The target was [ribosomal protein bS18]-alanine N-acetyltransferase from Pseudomonadota.

Target sequence: MLPADLDEVLALEQSVYPHPWSRGNFSDSLAVGYHAWVLRDQGALAGYFLLMGAPDEAHLLNVSVAAARQGQGLGRYLLDKVAACARGLAAQSLLLEVRPSNERARAIYQRYGFVEIGRRKAYYPAHNGQREDAIVMRVVL

Starting minibinder sequence: DAEAERILRELAEAHRELERLGGDDPSKEAEAQRVLARMKELPERLNRELAKIPDPARVRQLSRRAYYLRRGFESQRSYRQ

Here is the predicted structure of the unmutated complex.
Amino acid sequence: MLPADLDEVLALEQSVYPHPWSRGNFSDSLAVGYHAWVLRDQGALAGYFLLMGAPDEAHLLNVSVAAARQGQGLGRYLLDKVAACARGLAAQSLLLEVRPSNERARAIYQRYGFVEIGRRKAYYPAHNGQREDAIVMRVVL
Amino acid sequence: DAEAERILRELAEAHRELERLGGDDPSKEAEAQRVLARMKELPERLNRELAKIPDPARVRQLSRRAYYLRRGFESQRSYRQ
């Protein structure tokens, strides 16, 4: 992922999430050196991910597939690329957070081998200043 | 270990400072940017101190605490998925 990708990345982010990351979140992630990758199909942005390395593990910060490309196995494909990137960082496990209300993503993560290891109260923003908990999930690499 | 705990307290203090600043006041933008710069710097300092700790379980515990403190700051300036 390069700064020149951010217009397309932000448009995709806004099209698939009710609480999208800002442009500042993506640009800050690039500036601090997070591992950020795009998936292109014939020049069109199909998805992306951002990964942060940590001692002994990695954190999947964001993973997204274009709405028109969902249901085609690209979610699994991107998770395979995330896992490969994390192994290249010598991570022994991969962590993520997911909204309890995001049943589709939870099912994808569970099928991939992620297991719930905890919860973070009021982690996510929600409608009208409300908050939603996060499920913390982990897979051994 | 004591220095890692001090760095985690600095992250927590930076978080409280950003909450106090609110993020919507243009007259405080320079102050908010200075606090954000510290929050980008502190994880690098923490990683250097964590490298000195021999217990991997303790390293993971401290690293996860820093991660969630930092993610708390990011959520106040933007939305998460």

All structures and binding effects here were computed, not measured, and would need confirming by experiment.

In step 1, introducing P56R raised predicted binding. Binder Pro56, in helix 3, had no lasting contact with the target, whereas arginine formed a salt bridge with target Asp56. That charge pairing probably outweighed the contacts lost by Arg80 and Gln81 in the binder's tail. This variant became the current lead.

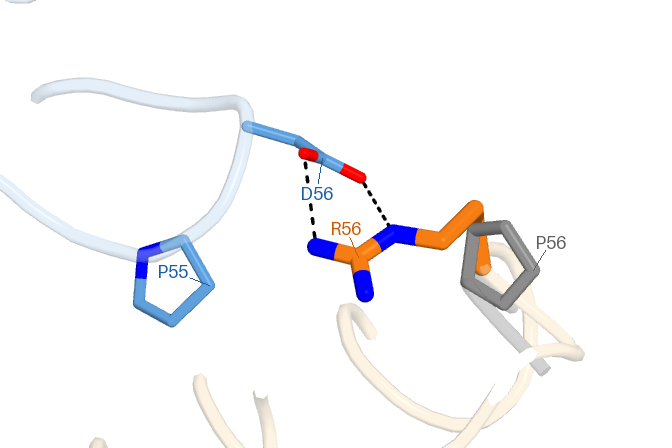
P56R is shown beside target Pro55 and Asp56, with the old side chain gray, the new one orange and target residues blue. In every panel, a dashed line is a polar contact in that particular model; some don't hold up in repeat predictions, and the text doesn't count them.

Step 2 tried G23Q. Relative to the current lead, predicted affinity was neither raised nor lowered. Neither glycine nor glutamine engaged the target from this loop position, although the pose shifted and binder Lys40 gained a hydrogen bond to the backbone of target Ala31. The edit was set aside.

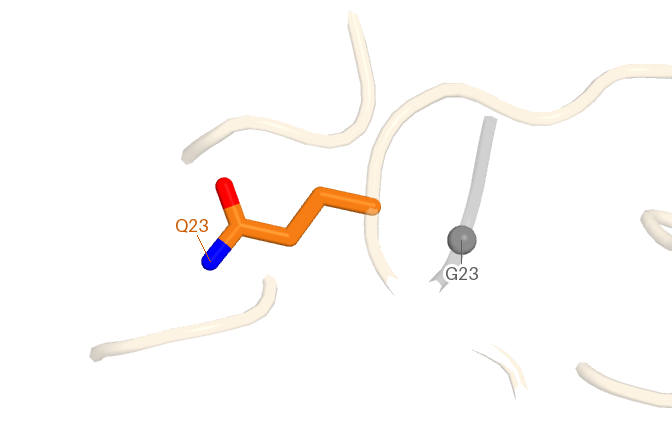
G23Q is shown with no target residue near enough to draw.

For Y68D, in step 3, the call was that modelled binding went down. Binder Tyr68, in helix 3, had hydrogen-bonded to target Glu97 and rested against Glu97, Arg120 and Tyr123. Aspartate offered only a salt bridge to target Arg120, in a shifted pose. In this background, the charge pair apparently did not make up for the lost ring, and tyrosine stayed.

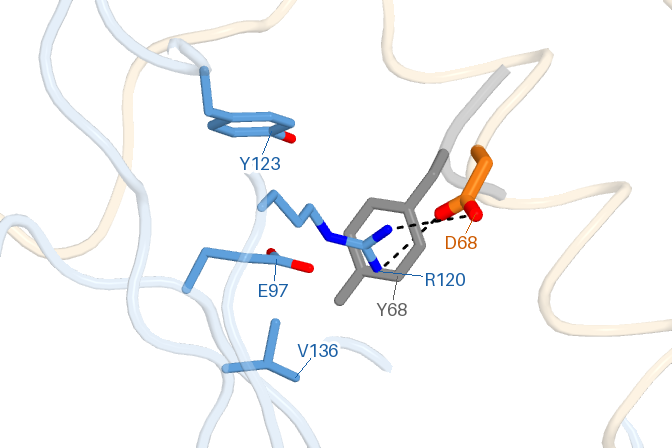
Y68D is shown with target Glu97, Arg120, Tyr123 and Val136.

When step 4 introduced R64K, the computed verdict for binding was a large impairment. Binder Arg64, in helix 3, had formed a salt bridge with target Glu57, despite lying near target Arg138. Lysine held no steady contact, and binder Arg60 also came off Glu57 as the pose moved. Charge alone seemed insufficient without arginine's reach and broad guanidinium group. The edit was dropped.

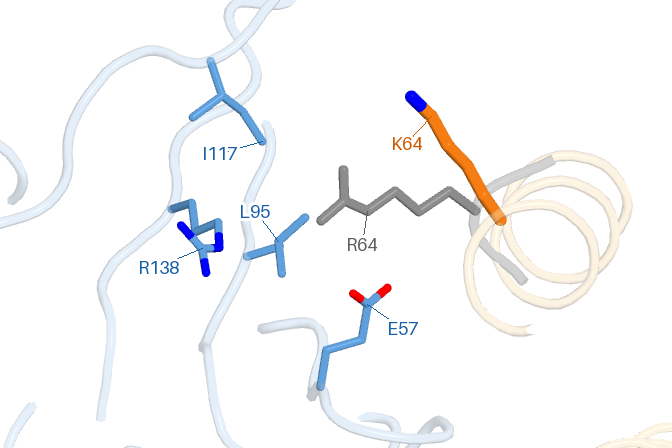
R64K is shown with target Glu57, Leu95, Ile117 and Arg138.

Introducing K40R+Y67R+R70K in step 5 lowered predicted binding sharply. Binder Lys40 had leaned on target Val32, binder Tyr67 had nestled among target Met52, His59, Leu61 and Glu97, and binder Arg70 had hydrogen-bonded to target Tyr34. The variant could not be placed reliably and was discarded. Losing the well-packed ring was a plausible cause, but the edits were not separated.

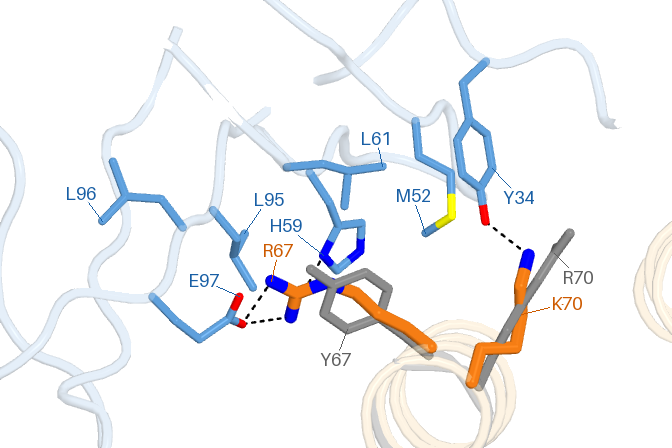
Y67R and R70K are shown with target residues including Tyr34, Met52, His59, Leu61 and Glu97.

Step 6 combined R56G+R64H+R71K, and expected affinity fell far below that of the current lead. The replaced arginines had paired with target Asp56, paired with target Glu57, and contacted target Leu61 and Tyr123, respectively. No trustworthy pose emerged, so the new contacts were unknown. Giving up the salt bridges may have contributed, and none of the edits was kept.

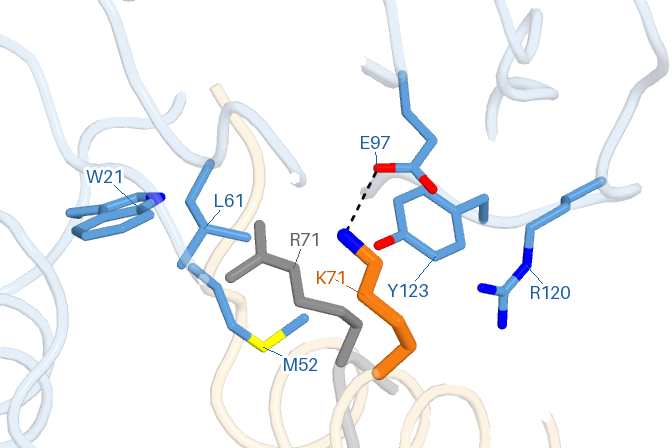
R71K is shown with target residues including Trp21, Leu61 and Tyr123.

The call for R71P, in step 7, was that predicted binding went up. Arg71, in the binder loop after helix 3, had lain against target Leu61 and Tyr123, hydrogen-bonding to the latter. Proline instead met target Val32 in a shifted pose. Binder Arg70 gave up its hydrogen bond to target Tyr34 and settled on Leu61, while binder Phe73 and Tyr79 reached target Tyr123 and Trp21, respectively. Proline's restricted backbone may have favored this rearrangement. The variant became the current lead.

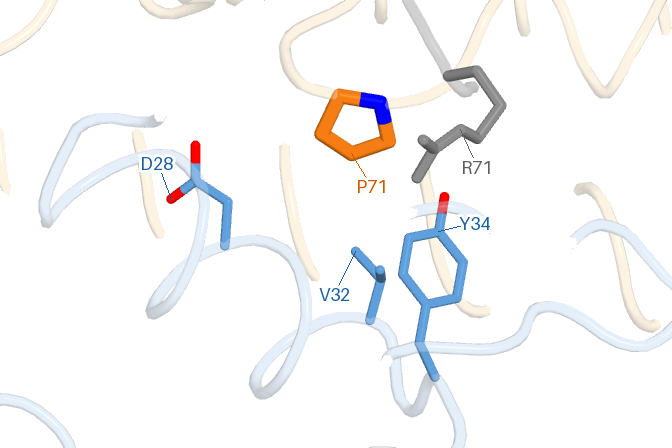
R71P is shown with target Asp28, Val32 and Tyr34, the old binder laid onto the new pose.

With Y67F in step 8, the computed verdict for binding was impairment. Lacking the hydroxyl, this helix 3 residue lost its hydrogen bond to target Glu97. The ring stayed on target Met52 and His59 but exchanged Leu61 and Glu97 for Ala54 and Leu95. The hydroxyl probably helped to position the ring, and tyrosine was retained.

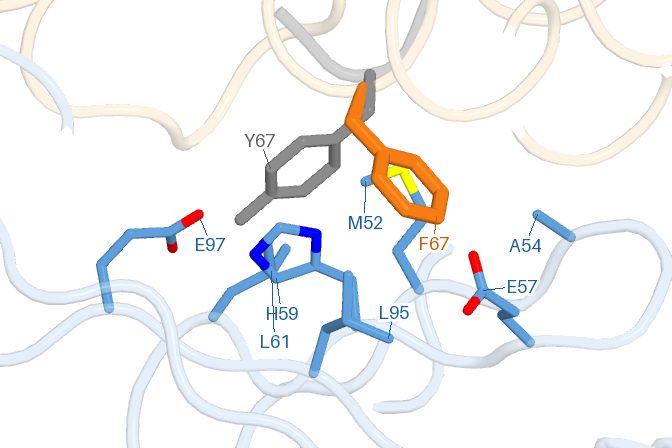
Y67F is shown with target residues including Met52, His59, Leu95 and Glu97.

Introducing N47S+P71W+R80W in step 9 greatly lowered modelled binding. Binder Asn47, Pro71 and Arg80 had touched target Pro55, Val32 and Tyr124, respectively. In the altered pose, binder Ser47 and Trp80 had no stable partners, and Trp71 only grazed target Tyr34 and Tyr123. The larger rings apparently found little to lie against, though no single edit could be blamed. All were dropped.

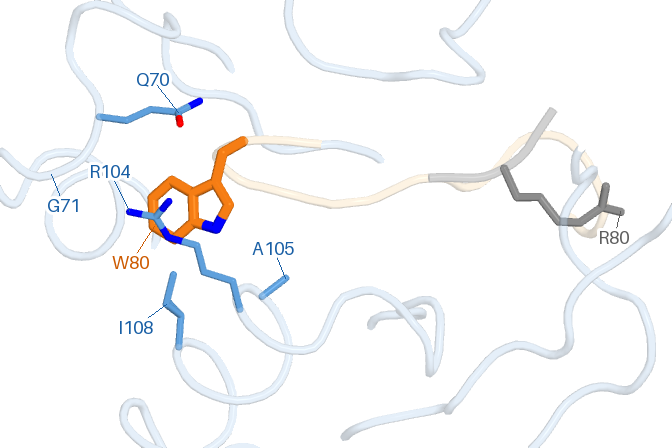
R80W is shown with target Gln70, Gly71, Arg104, Ala105 and Ile108, the old binder laid onto the new pose.

Step 10 tried L50M, which lowered predicted affinity relative to the current lead. Binder Leu50, in helix 2, had only brushed target Pro55, and methionine met it more fully, while binder Tyr79 left target Trp21. The local contacts did not explain the decline. Leucine stayed.

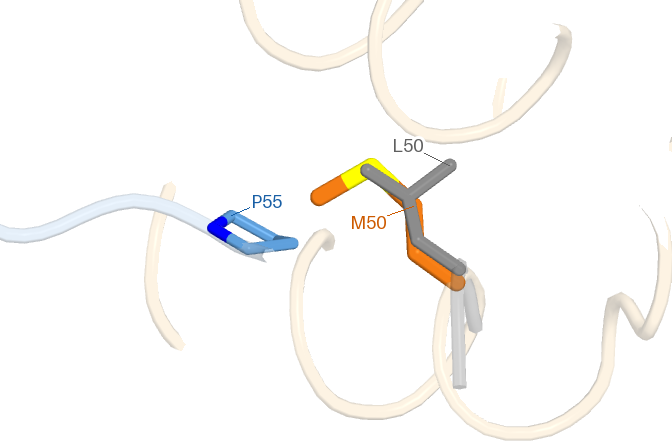
L50M is shown with target Pro55.

For E74R, in step 11, the call was that computed binding went steeply down. Neither residue held a contact from this loop position, so direct interactions gave no explanation. The pose did shift, and the charge reversal may have disturbed an already arginine-rich stretch of the binder. The edit was not kept.

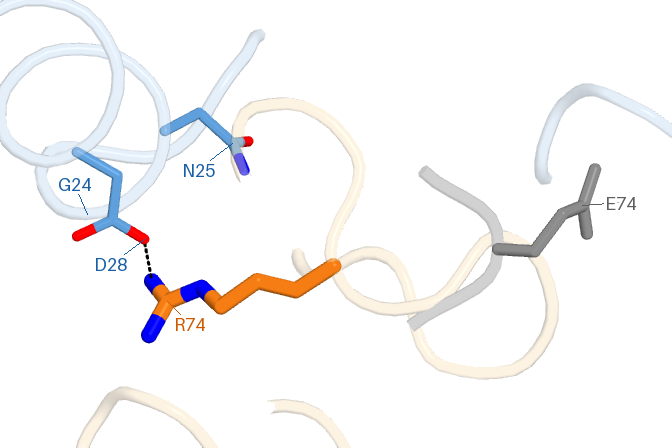
E74R is shown with target Gly24, Asn25 and Asp28, the old binder laid onto the new pose.

When step 12 introduced Y68D+S78R+Y79R, the verdict for predicted binding was essentially no change. Binder Asp68 again traded the ring's contacts for a salt bridge with target Arg120. In the binder's tail, Arg78 newly reached target Pro125, and Arg79 took over tyrosine's contact with target Trp21. The tail edits or the changed background may have offset the earlier cost of Y68D. The current lead stood.

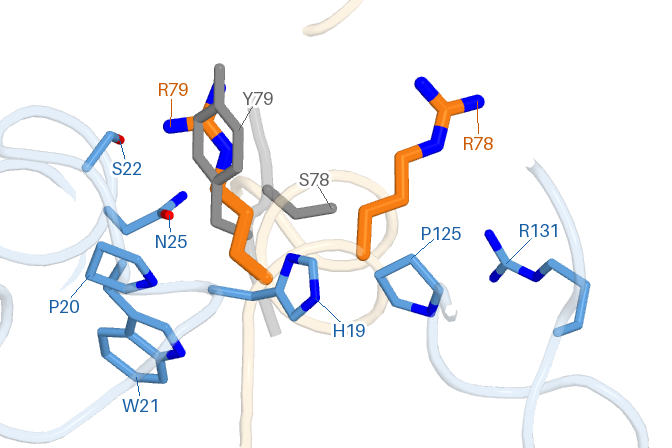
Y79R and S78R are shown with target residues including Trp21 and Pro125.

Introducing G23Q+A32R+R80D in step 13 raised predicted binding. The pose shifted and previously idle binder positions engaged: Gln23 hydrogen-bonded to target Ser22 and lay against Gly24, while binder Arg32, in helix 2, formed a salt bridge with target Asp28. Binder position 80 lost its contact with target Tyr124. The new polar contacts probably helped, but G23Q alone had been neutral earlier, and the credit belonged to the set. This variant became the current lead.

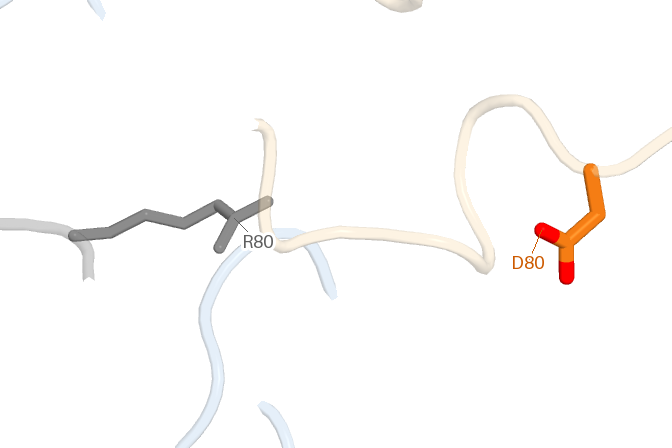
R80D is shown with the old binder laid onto the new pose and no target residue near enough to draw.

Step 14 tried P71M. Against the current lead, expected affinity was lowered. Methionine sat on target Leu61 rather than Val32, and binder Arg70 lost both its Leu61 contact and its hydrogen bond to target Tyr123. A long, flexible residue seemed to undo the loop arrangement that proline supported, and proline remained.

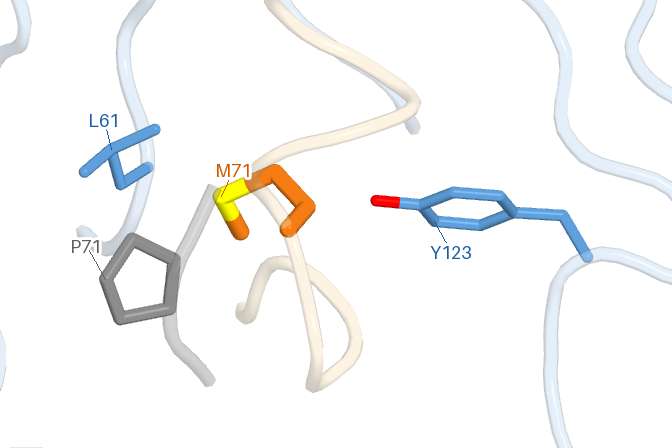
P71M is shown with target Leu61 and Tyr123, the old binder laid onto the new pose.

The call for R60V, in step 15, was that modelled binding stayed about flat. Binder Arg60, in helix 3, had lain along target Asp56 and Glu57 and formed a salt bridge with Asp56. Valine kept only the Glu57 contact. The bridge looked dispensable, perhaps because binder Arg56 paired with the same aspartate. The edit was not carried forward.

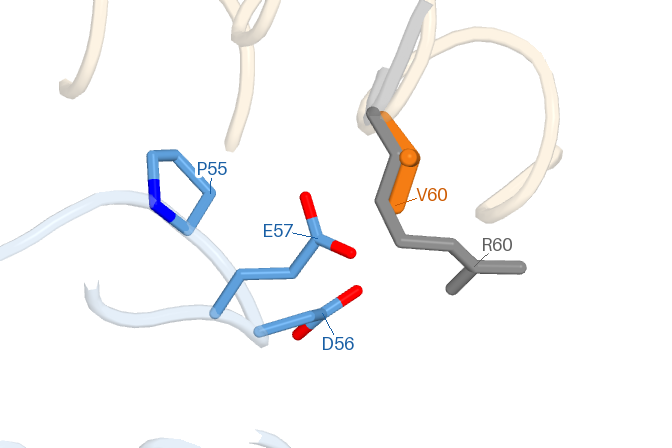
R60V is shown with target Pro55, Asp56 and Glu57.

With L36F in step 16, the predicted verdict for binding was severe impairment. Binder Leu36, in helix 2, had fitted against Asp28, Ala31 and Val32 on a target helix. Phenylalanine lost the Ala31 contact, and binder Pro71 came away from target Val32. The flat ring probably matched this surface less well than branched leucine, which was retained.

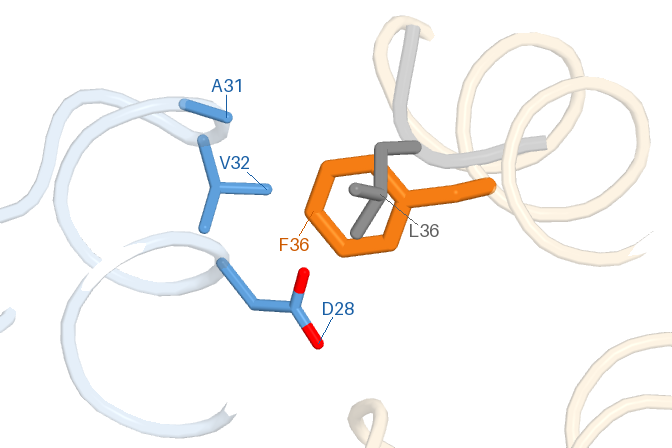
L36F is shown with target Asp28, Ala31 and Val32.

Introducing S75F in step 17 lowered computed binding. Ser75, in the binder loop, had rested on target Tyr123, whereas phenylalanine lay against target Trp21. No other contacts changed, so the added bulk may simply have been awkward to accommodate. The edit was dropped.

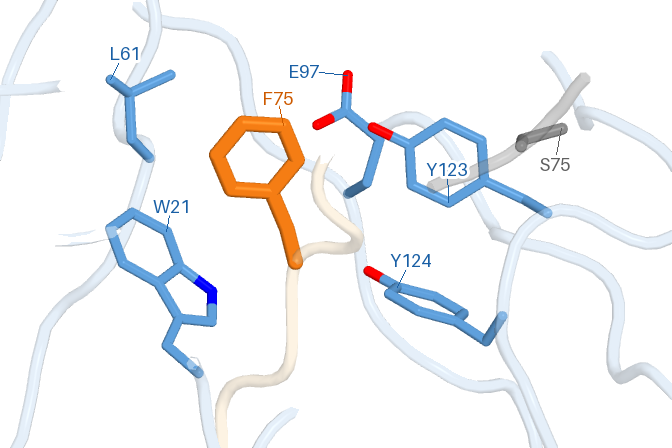
S75F is shown with target residues including Trp21 and Tyr123, the old binder laid onto the new pose.

Step 18 tried S75A, and predicted affinity was about level with the current lead. Alanine gave up the contact with target Tyr123 at no evident cost, suggesting that phenylalanine's penalty had come from its size rather than from losing serine. The current lead was unchanged.

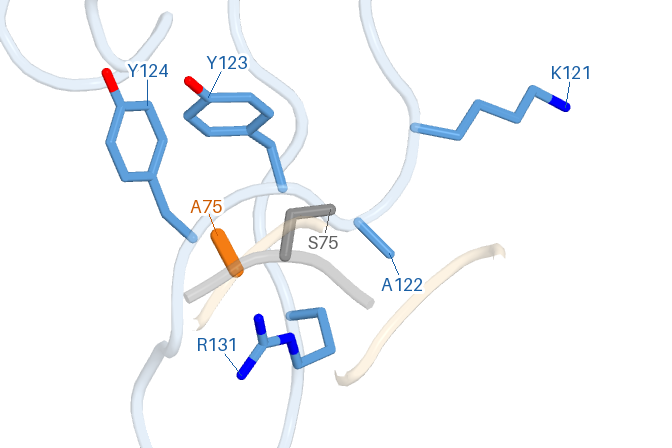
S75A is shown with target Lys121, Ala122, Tyr123, Tyr124 and Arg131.

For L36H, in step 19, the call was that predicted binding went far down. Histidine kept leucine's contacts with target Asp28, Ala31 and Val32 and added a hydrogen bond to Asp28, in a shifted pose. The contacts alone did not explain the loss, but together with L36F it suggested that this site preferred an aliphatic side chain to a ring. Leucine stayed.

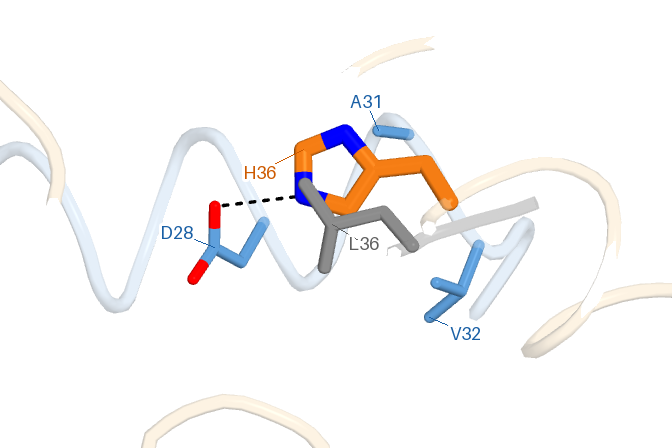
L36H is shown with target Asp28, Ala31 and Val32.

The best design overall came from step 13 and carried G23Q+A32R+P56R+R71P+R80D. It was predicted to bind far better than the start, with a confidently modelled interface.

Final sequence: DAEAERILRELAEAHRELERLGQDDPSKEAERQRVLARMKELPERLNRELAKIPDRARVRQLSRRAYYLRPGFESQRSYDQ

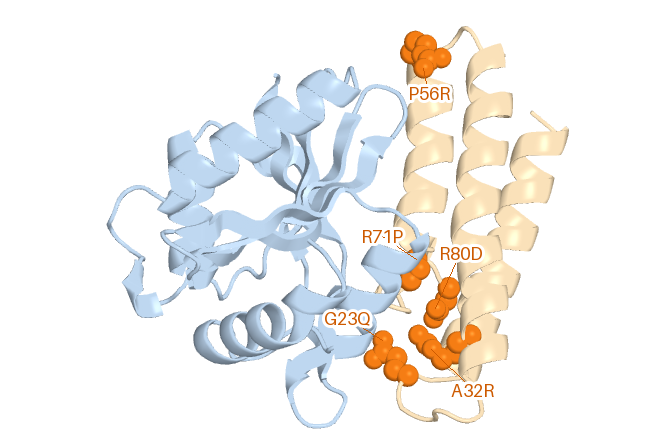
The whole final complex is shown with the target pale blue, the binder pale orange and the side chains that differ from the start as orange spheres.

The predictions favored arginines on binder helix 3 facing the target's acidic residues: Arg56 for target Asp56 and especially Arg64 for target Glu57, while binder position 60 tolerated valine. They also favored binder Tyr67, with its ring on target Met52, His59 and Leu61 and its hydroxyl on Glu97. Less strictly, they favored binder Tyr68 against target Arg120 and Tyr123. The target helix bearing Asp28, Ala31 and Val32 was best matched by binder Leu36 and Pro71, joined by Gln23 and Arg32, whose benefit appeared only together with R80D.

On the binder, the predictions argued against lysine at 64, phenylalanine at 67, rings at 36, methionine at 50, long side chains at 71, arginine at 74 and bulk at 75. Keeping a charge or adding a hydrogen bond was not enough where the shape of the side chain seemed to matter.